# Fitting a three-helix minibinder to a bacterial phasin

The target is a bacterial phasin, from a family of proteins that coat polyester storage granules. The binding site is a long, largely hydrophobic helical surface, interrupted by a short loop.

The target sequence: MATKTTAKDTAAQMETFAADAQKTMTDTVEKMTKGFEEASSFGQENLDAMVKSGEIAAKVAEGFSTEVSTFTKKSFEEGVAAAKDMASSKTMTELFEKQSAFAQTMFDGWMKQATKINEMMVSSAKDVTAPMGERMTAAQSAMKSMTA

The starting minibinder, 94 residues long: MLEEFKKQKKAFDKFFKFHQEILDERVEALIEEYGGDDEDVKEYKKEIWELYPELLDLMFEAIVALAKDEEYYEYLEEKIEEIFEKLDKLLKKI

Predicted complex (target, then binder):
């Protein structure tokens, strides 16, 4: 019960993290687009920043899908090789040692994938928001200049 | 993103079943060809059938926990280590 409940809570939190990242990217693009329609004096530079953020978000989503697919394909190929190796085992000890080694290799590989994806998510959040951060700095500077 | 991990887990579940079929076939062939103590082999096969699905579930949970709950991740890692230790003990009997 607790493990399955915790697994669903953990899976829901991972889904929420991924969905929040996707939602943040989508909401950011939508809000920036509406802002441009309403505030023409900074419109082109703000639109350029929103387009750049959208392009970065799309590349991030593509990179995530590629990483998962690449690891899955690599794991399948390695697993087929491991299965052939197991099928040629001549002793019970040899057979089960190969099975155990493969299980450990899969665990290590899966954890490396998780670490890499976590790093991609952290780096992507910064990259997606950076163009609009520059526009906020420019807006603040413009406001200062206008009041000077 | 969770959908991609769900697809990956589904692929690994099928892969686990494929590997278990190979294991079962090879064990049967080794018993038939060389004989052996069927009770220790039967025990190991039974435990592998029970432990591998648990291991895959724990590994999936650990991947999801890694980013947001380090205490739970460490608990899951400990449970995973316990499974590998149990498998090592059973292997030494064979």
């Amino acid at each position: 019960m607790a493990t399955k409940t915790t697994a669903k809570d953990t899976a829901a939190q991972m889904e929420t993290f991924a969905a929040d990242a996707q939602k943040t990217m989508t909401d950011t693009v939508e809000k920036m687009t509406k802002g441009f329609e309403e505030a023409s004096s900074f419109g082109q530079e703000n639109l350029d920043a929103m387009v750049k953020s959208g392009e970065i978000a799309a590349k991030v989503a593509e990179g995530f899908s590629t990483e998962v697919s690449t690891f899955t394909k690599k794991s399948f190929e390695e697993g087929v090789a491991a299965a052939k190796d197991m099928a040629s085992s001549k002793t019970m000890t040899e057979l089960f040692e190969k099975q155990s080694a493969f299980a450990q290799t899969m665990f290590d590989g899966w954890m490396k994938q998780a670490t890499k994806i976590n790093e991609m998510m952290v780096s992507s959040a910064k990259d997606v928001t950076a163009p609009m951060g520059e526009r906020m700095t420019a807006a603040q500077s413009a406001m200062k200049s206008m009041t000077a | 993103m969770l959908e991609e991990f769900k697809k990956q887990k589904k692929a690994f579940d099928k892969f686990f079943k494929f590997h278990q079929e190979i294991l079962d076939e090879r064990v049967e062939a080794l018993i038939e060809e060389y004989g052996g103590d069927d009770e220790d082999v039967k025990e190991y096969k039974k435990e592998i059938w029970e432990l591998y699905p648990e291991l895959l579930d724990l590994m999936f949970e650990a991947i999801v926990a890694l980013a947001k709950d380090e205490e739970y991740y460490e608990y899951l890692e400990e449970k995973i280590e316990e499974i590998f230790e149990k498998l090592d003990k059973l292997l030494k009997k064979i």

Each mutant is compared with the best design so far, called the working design. All structures and binding effects here are computed estimates, untested by experiment.

## L30Q and I94K

Binder Leu30, in helix 1, rests on target Lys90, Thr91 and Met92, while the terminal Ile94 touches target Met92 and Phe96. Does the L30Q/I94K mutant hold on as well as before?

No, its predicted hold is far poorer, and no reliable complex emerges. Polar side chains probably make poor covers for target Met92, though either replacement could be responsible.

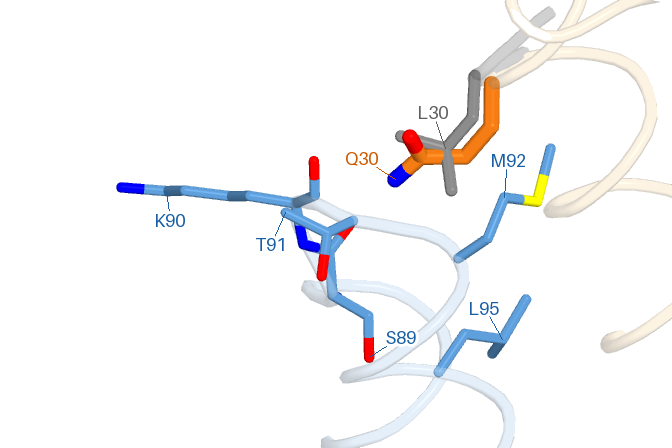
L30Q beside target Lys90, Thr91 and Met92, with the old side chain gray, the new one orange and target residues blue. Here and below, any dashes link polar atoms that lie close in one sampled model; the text follows the consensus of the predictions, so the two can differ.

## I94V

Alone, I94V trims the binder's last side chain, which lies against target Met92 and Phe96. Does that make a weaker binder?

It makes a stronger one, by prediction. Valine keeps both contacts, and its backbone hydrogen-bonds to target Thr93. A smaller, still greasy residue may let the chain end settle closer. This becomes the working design.

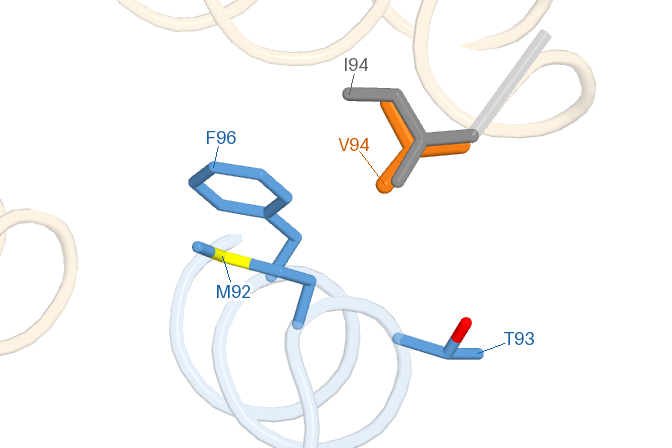
I94V with target Met92, Thr93 and Phe96.

## E4D, L23V and A62G

In the binder, Glu4 grazes target Phe64, Ser65 and Val68; Leu23 meets target Met86, Leu95, Phe96 and Gln99; and Ala62 brushes target Met111. Are these replacements harmful or helpful?

Harmful, in the model. Binder Asp4 hydrogen-bonds to target Ser65, but Val23 reaches less of the target and Gly62 has no lasting contact. The binder shifts, and its Gln8 and Phe12 lose interactions with target Trp110. Glycine may loosen helix 2, but no replacement is isolated.

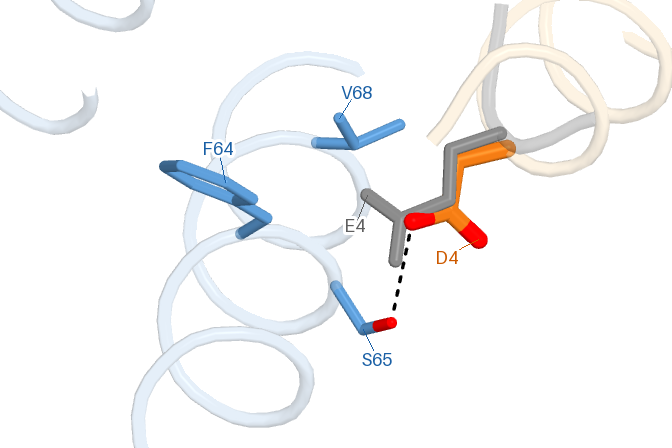
E4D near target Phe64, Ser65 and Val68.

## A29T and V41K

Binder Ala29 has no regular target partner, whereas Val41, in helix 2, sits against target Met92 and Phe96. Does the A29T/V41K mutant keep its grip?

No, predicted binding falls sharply, with no dependable placement. A lysine charge pressed into that oily patch is the likelier cause.

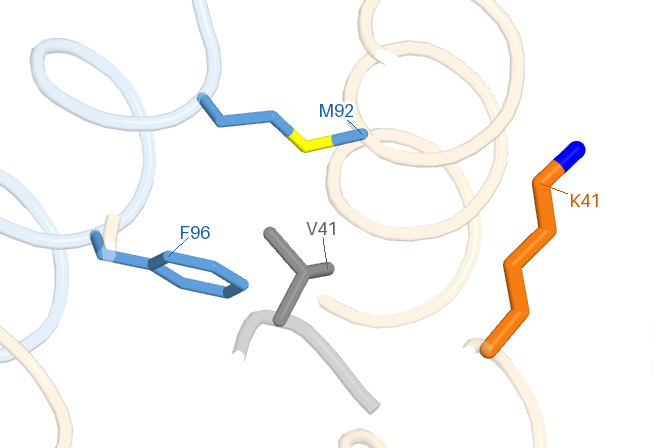
V41K beside target Met92 and Phe96.

## E4S, Q8R and E32R

Binder Gln8 hydrogen-bonds to target Thr72, Trp110 and Gln113. Binder Glu4 is peripheral, and Glu32 makes no consistent contact. Do these replacements weaken binding?

Yes, greatly, according to the prediction, which finds no convincing complex. Arginine may be too long for glutamine's hydrogen-bond network, although the trio also makes the binder considerably more positive.

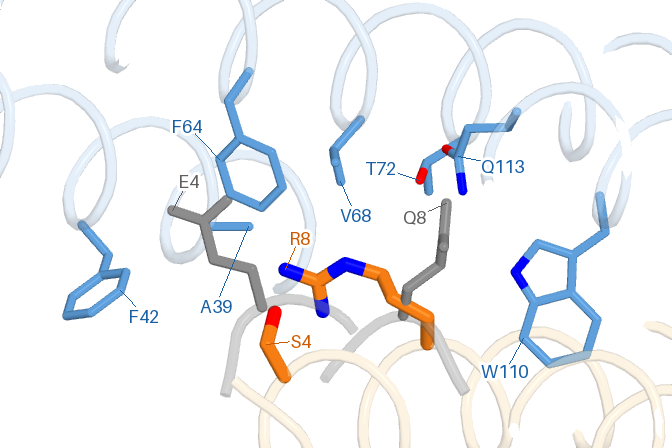
Q8R and E4S near target Val68, Thr72, Trp110 and Gln113.

## Y34E

Binder Tyr34, in helix 1, only skims target Lys90. Does Y34E hurt or help?

It is predicted to hurt. Glutamate contacts target Met92 and hydrogen-bonds to its backbone, but binder Leu55 and Leu56 leave target Phe107, and binder Val41 leaves target Phe96. The lost hydrophobic packing may outweigh the gains.

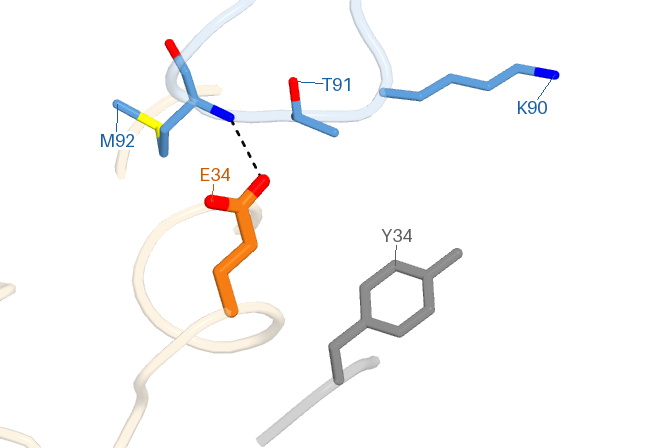
Y34E with target Lys90, Thr91 and Met92.

## E4D and H19M

Binder His19, in helix 1, hydrogen-bonds to the backbone of target Gly79 and touches target Ala83, Met86 and Phe102. Binder Glu4 lies at the interface's edge. Does the E4D/H19M mutant hold on equally well?

No, the modelled hold is weaker. Binder Met19 retains the packing but cannot make the hydrogen bond, Asp4 loses touch, and the binder moves. That bond may help position helix 1, though E4D could contribute.

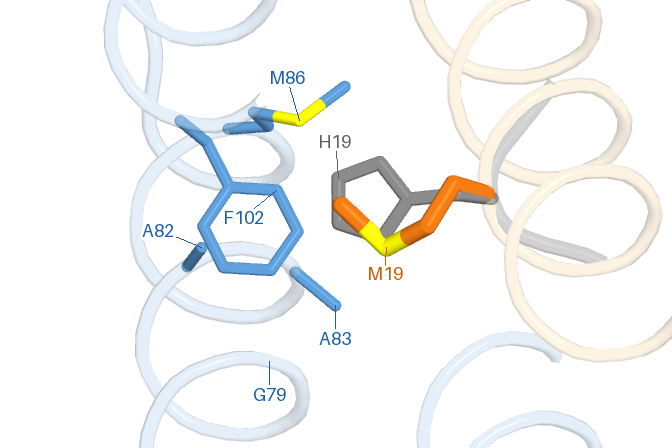
H19M among target Gly79, Ala83, Met86 and Phe102.

## E4W, F18M and H19V

Binder Glu4 and Phe18 lightly brush the target, near its Val68 and Ala83 respectively, while binder His19 bonds to target Gly79. Is this mutant a weaker binder?

Yes, much weaker by prediction, with no trustworthy arrangement. Valine cannot supply histidine's hydrogen bond, and the bulky tryptophan may crowd the interface's edge.

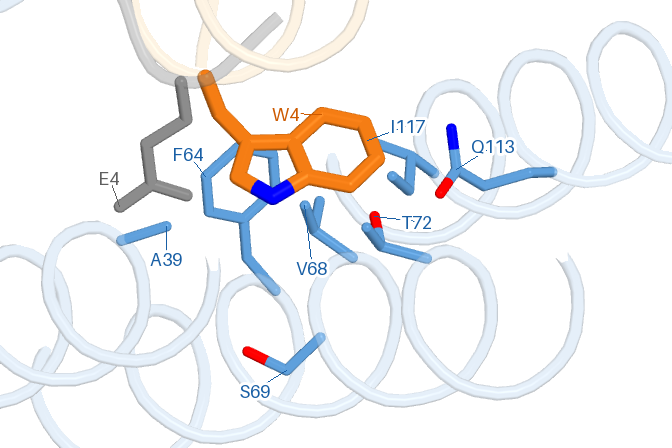
E4W near target Phe64, Val68 and Thr72.

## K7Q, Y44F and I48V

In helix 2, binder Tyr44 touches target Phe96 and binder Ile48 touches target Gln99. Binder Lys7 has no stable partner. Are these replacements harmful or helpful?

The model finds them very harmful and cannot place the binder with confidence. The changes are chemically mild, and the earlier contacts don't explain so large an effect.

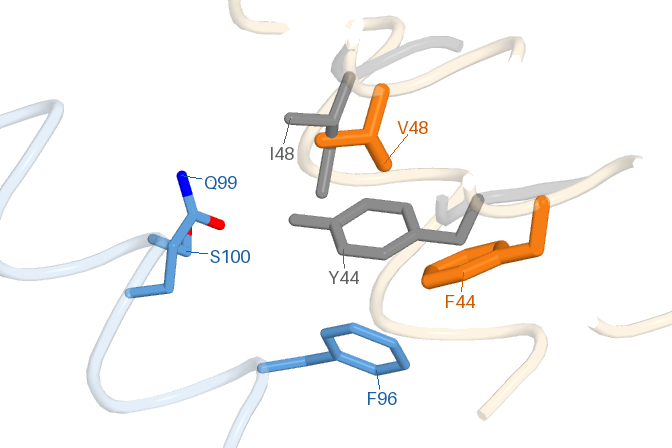
Y44F and I48V beside target Phe96, Gln99 and Ser100.

## M59Q

Binder Met59, in helix 2, nestles against target Phe107, Trp110 and Met111. Does M59Q preserve the hold?

No, the predicted hold is far weaker, and no credible complex forms. Glutamine is similar in length but polar, and in this particular design it may gain too little to pay for burying its amide.

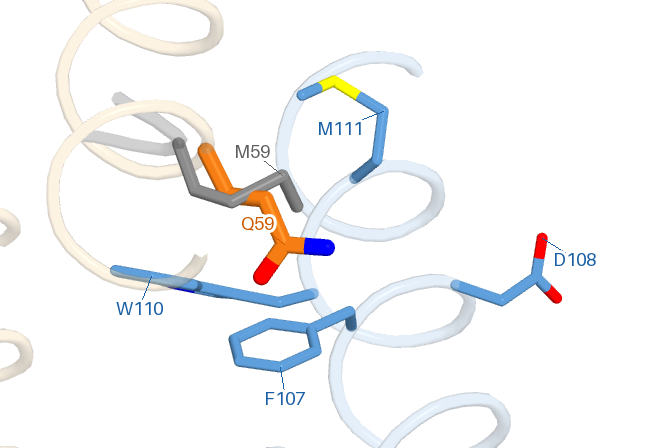
M59Q among target Phe107, Trp110 and Met111.

## V27T

Binder Val27, in helix 1, lies against target Met92 and Phe96. Does V27T weaken the binder?

Yes, the computed binding is weaker. Threonine has nearly the same shape and keeps both contacts, but its hydroxyl probably suits these nonpolar neighbours poorly. Further along, binder Phe15 loses target Gly79 and Phe102.

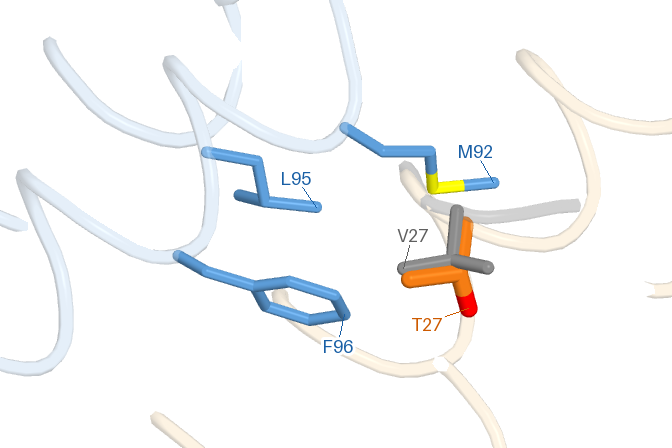
V27T with target Met92, Leu95 and Phe96.

## L23V and I48V

Binder Leu23 touches target Met86, Leu95, Phe96 and Gln99, and binder Ile48 also meets that glutamine. Is shortening both harmful or helpful?

Helpful, the model says. Binder Val23 keeps target Leu95 and Gln99, while Val48 only grazes the latter. Binder Gln20 now hydrogen-bonds to target Gln99, and binder Leu56 reaches target Trp110. Smaller side chains may allow closer seating.

Both replacements appeared in poorer mutants, where their companions may have been the problem. The pair joins I94V in the working design.

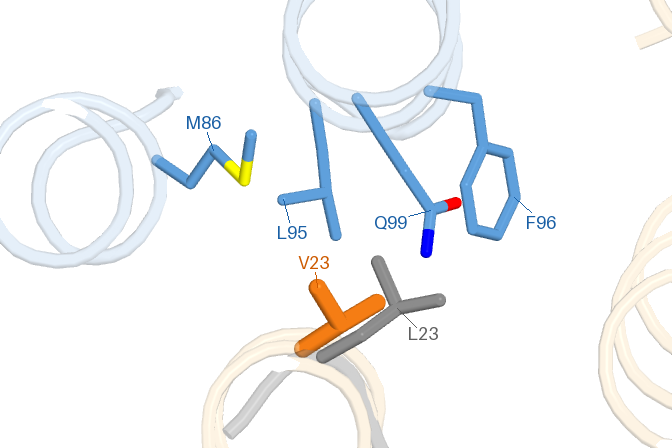
L23V among target Met86, Leu95, Phe96 and Gln99.

## L56I and L91D

Binder Leu56 leans on target Phe107 and Trp110, and binder Leu91, in helix 3, on target Phe96 and Glu97. Does the L56I/L91D mutant hold on as well?

No, its predicted grip is looser. Binder Asp91 hydrogen-bonds to target Ser100 but gives up leucine's contacts, and Ile56 hardly reaches target Trp110. Reduced aromatic contact, or repulsion from target Glu97, could explain it.

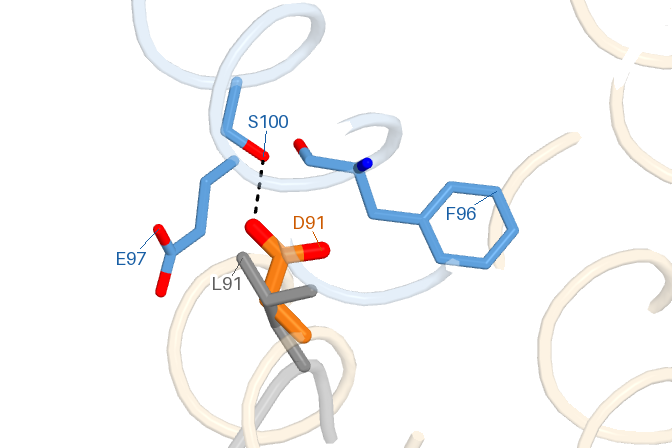
L91D near target Phe96, Glu97 and Ser100.

## F15M, K45Q and M59Q

Binder Phe15 touches target Phe76 and Gly79, binder Lys45 skims target Phe96, and binder Met59 meets target Phe107, Trp110 and Met111. Do these replacements make a weaker binder?

No, a stronger one is predicted. Binder Met15 fits against target Phe76, Phe102 and Met106, and binder Phe16 gains target Phe102 and Met106. Binder Gln45 rests on target Phe96. Binder Gln59 stays against target Phe107 and Trp110, hydrogen-bonding to the former's backbone.

M59Q alone fared far worse in an earlier working design, so context matters. Perhaps flexible methionine at position 15 and the other changes let its amide find a partner. All three are carried forward.

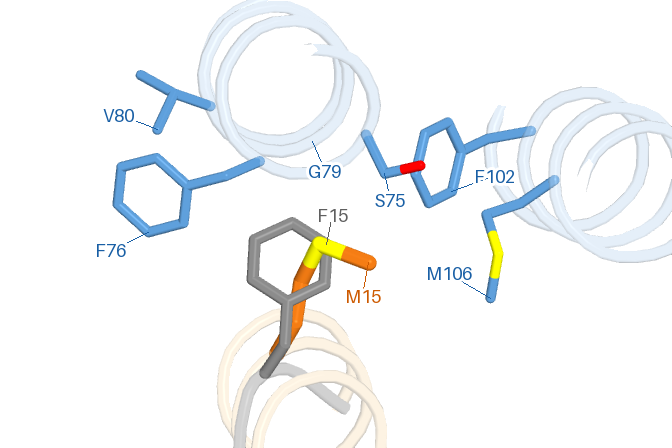
F15M among target Phe76, Gly79, Phe102 and Met106.

## H19M, L56I and F84L

Binder His19 bonds to target Gly79, binder Leu56 touches target Phe107 and Trp110, and binder Phe84, in helix 3, meets target Gln104 and Phe107. Do these replacements hurt or help?

They hurt badly in the prediction. Binder Met19 lacks the hydrogen bond, Ile56 loses target Phe107, and Leu84 trades target Gln104 for Ala103. The binder's N-terminus also leaves target Ile117 and Met121. Several small losses may add up.

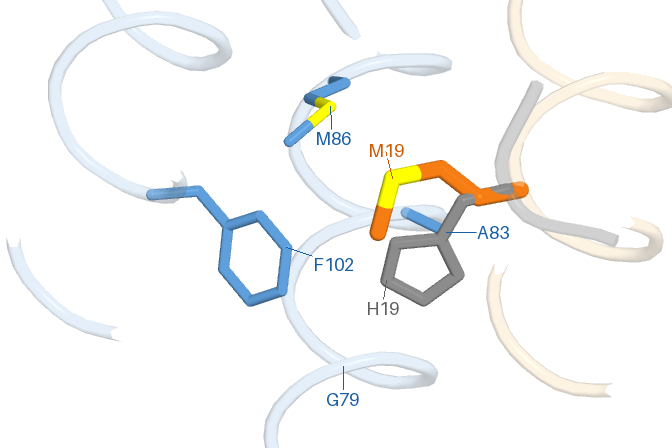
H19M with target Gly79, Ala83, Met86 and Phe102.

## Y52L and F84L

Binder Tyr52, in helix 2, covers target Gln99 and Ala103, and binder Phe84 covers target Gln104 and Phe107. Does the Y52L/F84L mutant hold on as firmly?

No, its modelled hold is far weaker. Binder Leu52 scarcely reaches its partners, Leu84 sits against target Ala103 and Phe107, and binder Gln8 loses its bond to target Trp110. Leucines probably fill this stretch less well than aromatic rings.

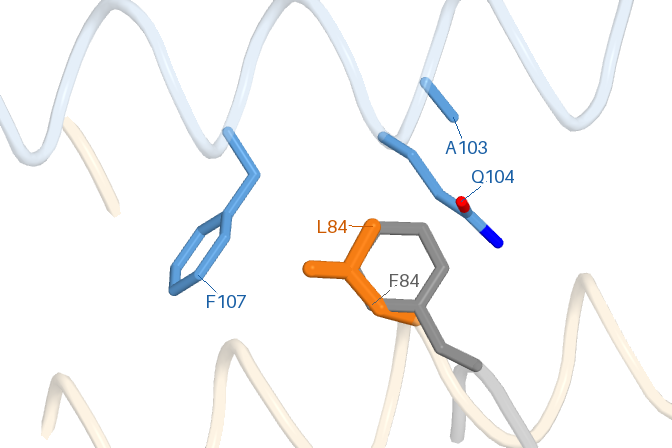
F84L beside target Ala103, Gln104 and Phe107.

## F12L, F16Y and Q20L

Binder Phe12 spans target Phe71, Thr72, Ser75, Met106 and Trp110. Binder Phe16 meets target Phe102, Ala103, Met106 and Phe107, and binder Gln20 now only brushes target Gln99. Is this mutant a weaker binder?

Yes, by prediction. Binder Tyr16 and Leu20 keep their predecessors' contacts, but Leu12 retains only target Trp110, and binder Gln8 loses its bond to target Thr72. The missing ring at position 12 is the likeliest cause.

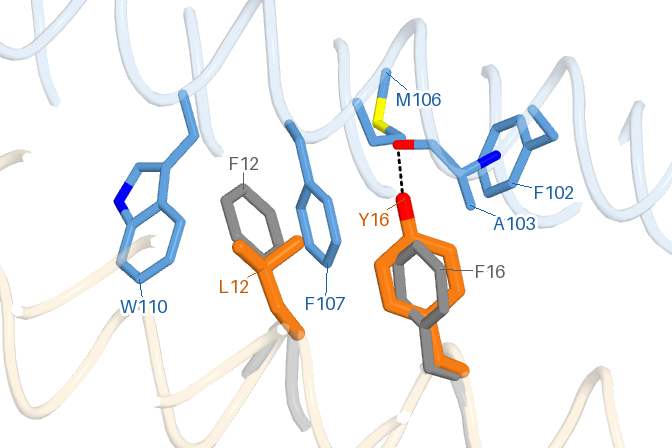
F16Y and F12L among target Phe102, Met106, Phe107 and Trp110.

## The best design

The best design carries F15M, L23V, K45Q, I48V, M59Q and I94V. It is predicted to bind far better than the start, with a confidently modelled interface.

Its sequence: MLEEFKKQKKAFDKMFKFHQEIVDERVEALIEEYGGDDEDVKEYQKEVWELYPELLDLQFEAIVALAKDEEYYEYLEEKIEEIFEKLDKLLKKV

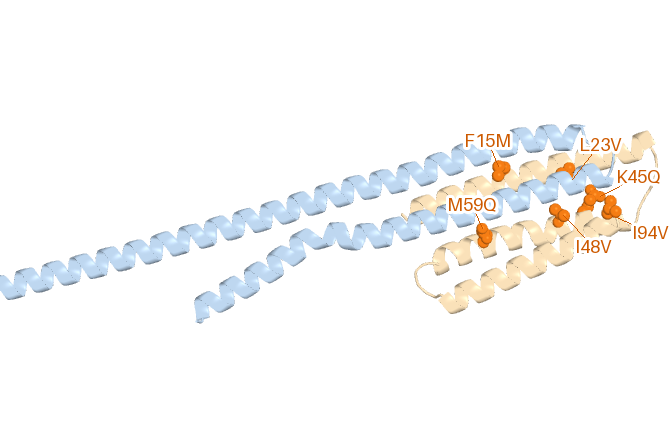
The final complex, with the target pale blue, the binder pale orange and the replaced side chains as orange spheres.

## What this target wants

The predictions favor nonpolar cover for target Met92 and Phe96, supplied by binder Val27, Leu30, Val41, Leu91 and Val94. Valine suffices at binder position 94 and, as a pair, at 23 and 48.

Along the target stretch from Gln99 to Trp110, they favor aromatic rings at binder positions 12, 16, 52 and 84, with leucine at 56 and methionine at 15, though the evidence comes from combined replacements.

Polar residues seem most useful with a well-placed partner: binder Gln8 with target Thr72, Trp110 and Gln113, and binder His19 with the backbone of target Gly79. Binder Gln59 is favored only in the design that also carries F15M, K45Q and the three new valines.

The predictions argue against adding charges or a hydroxyl to the Met92 and Phe96 patch, shrinking the binder's rings at 12, 52 and 84, replacing its Gln8 or His19, or giving up hydrophobic packing for a lone hydrogen bond.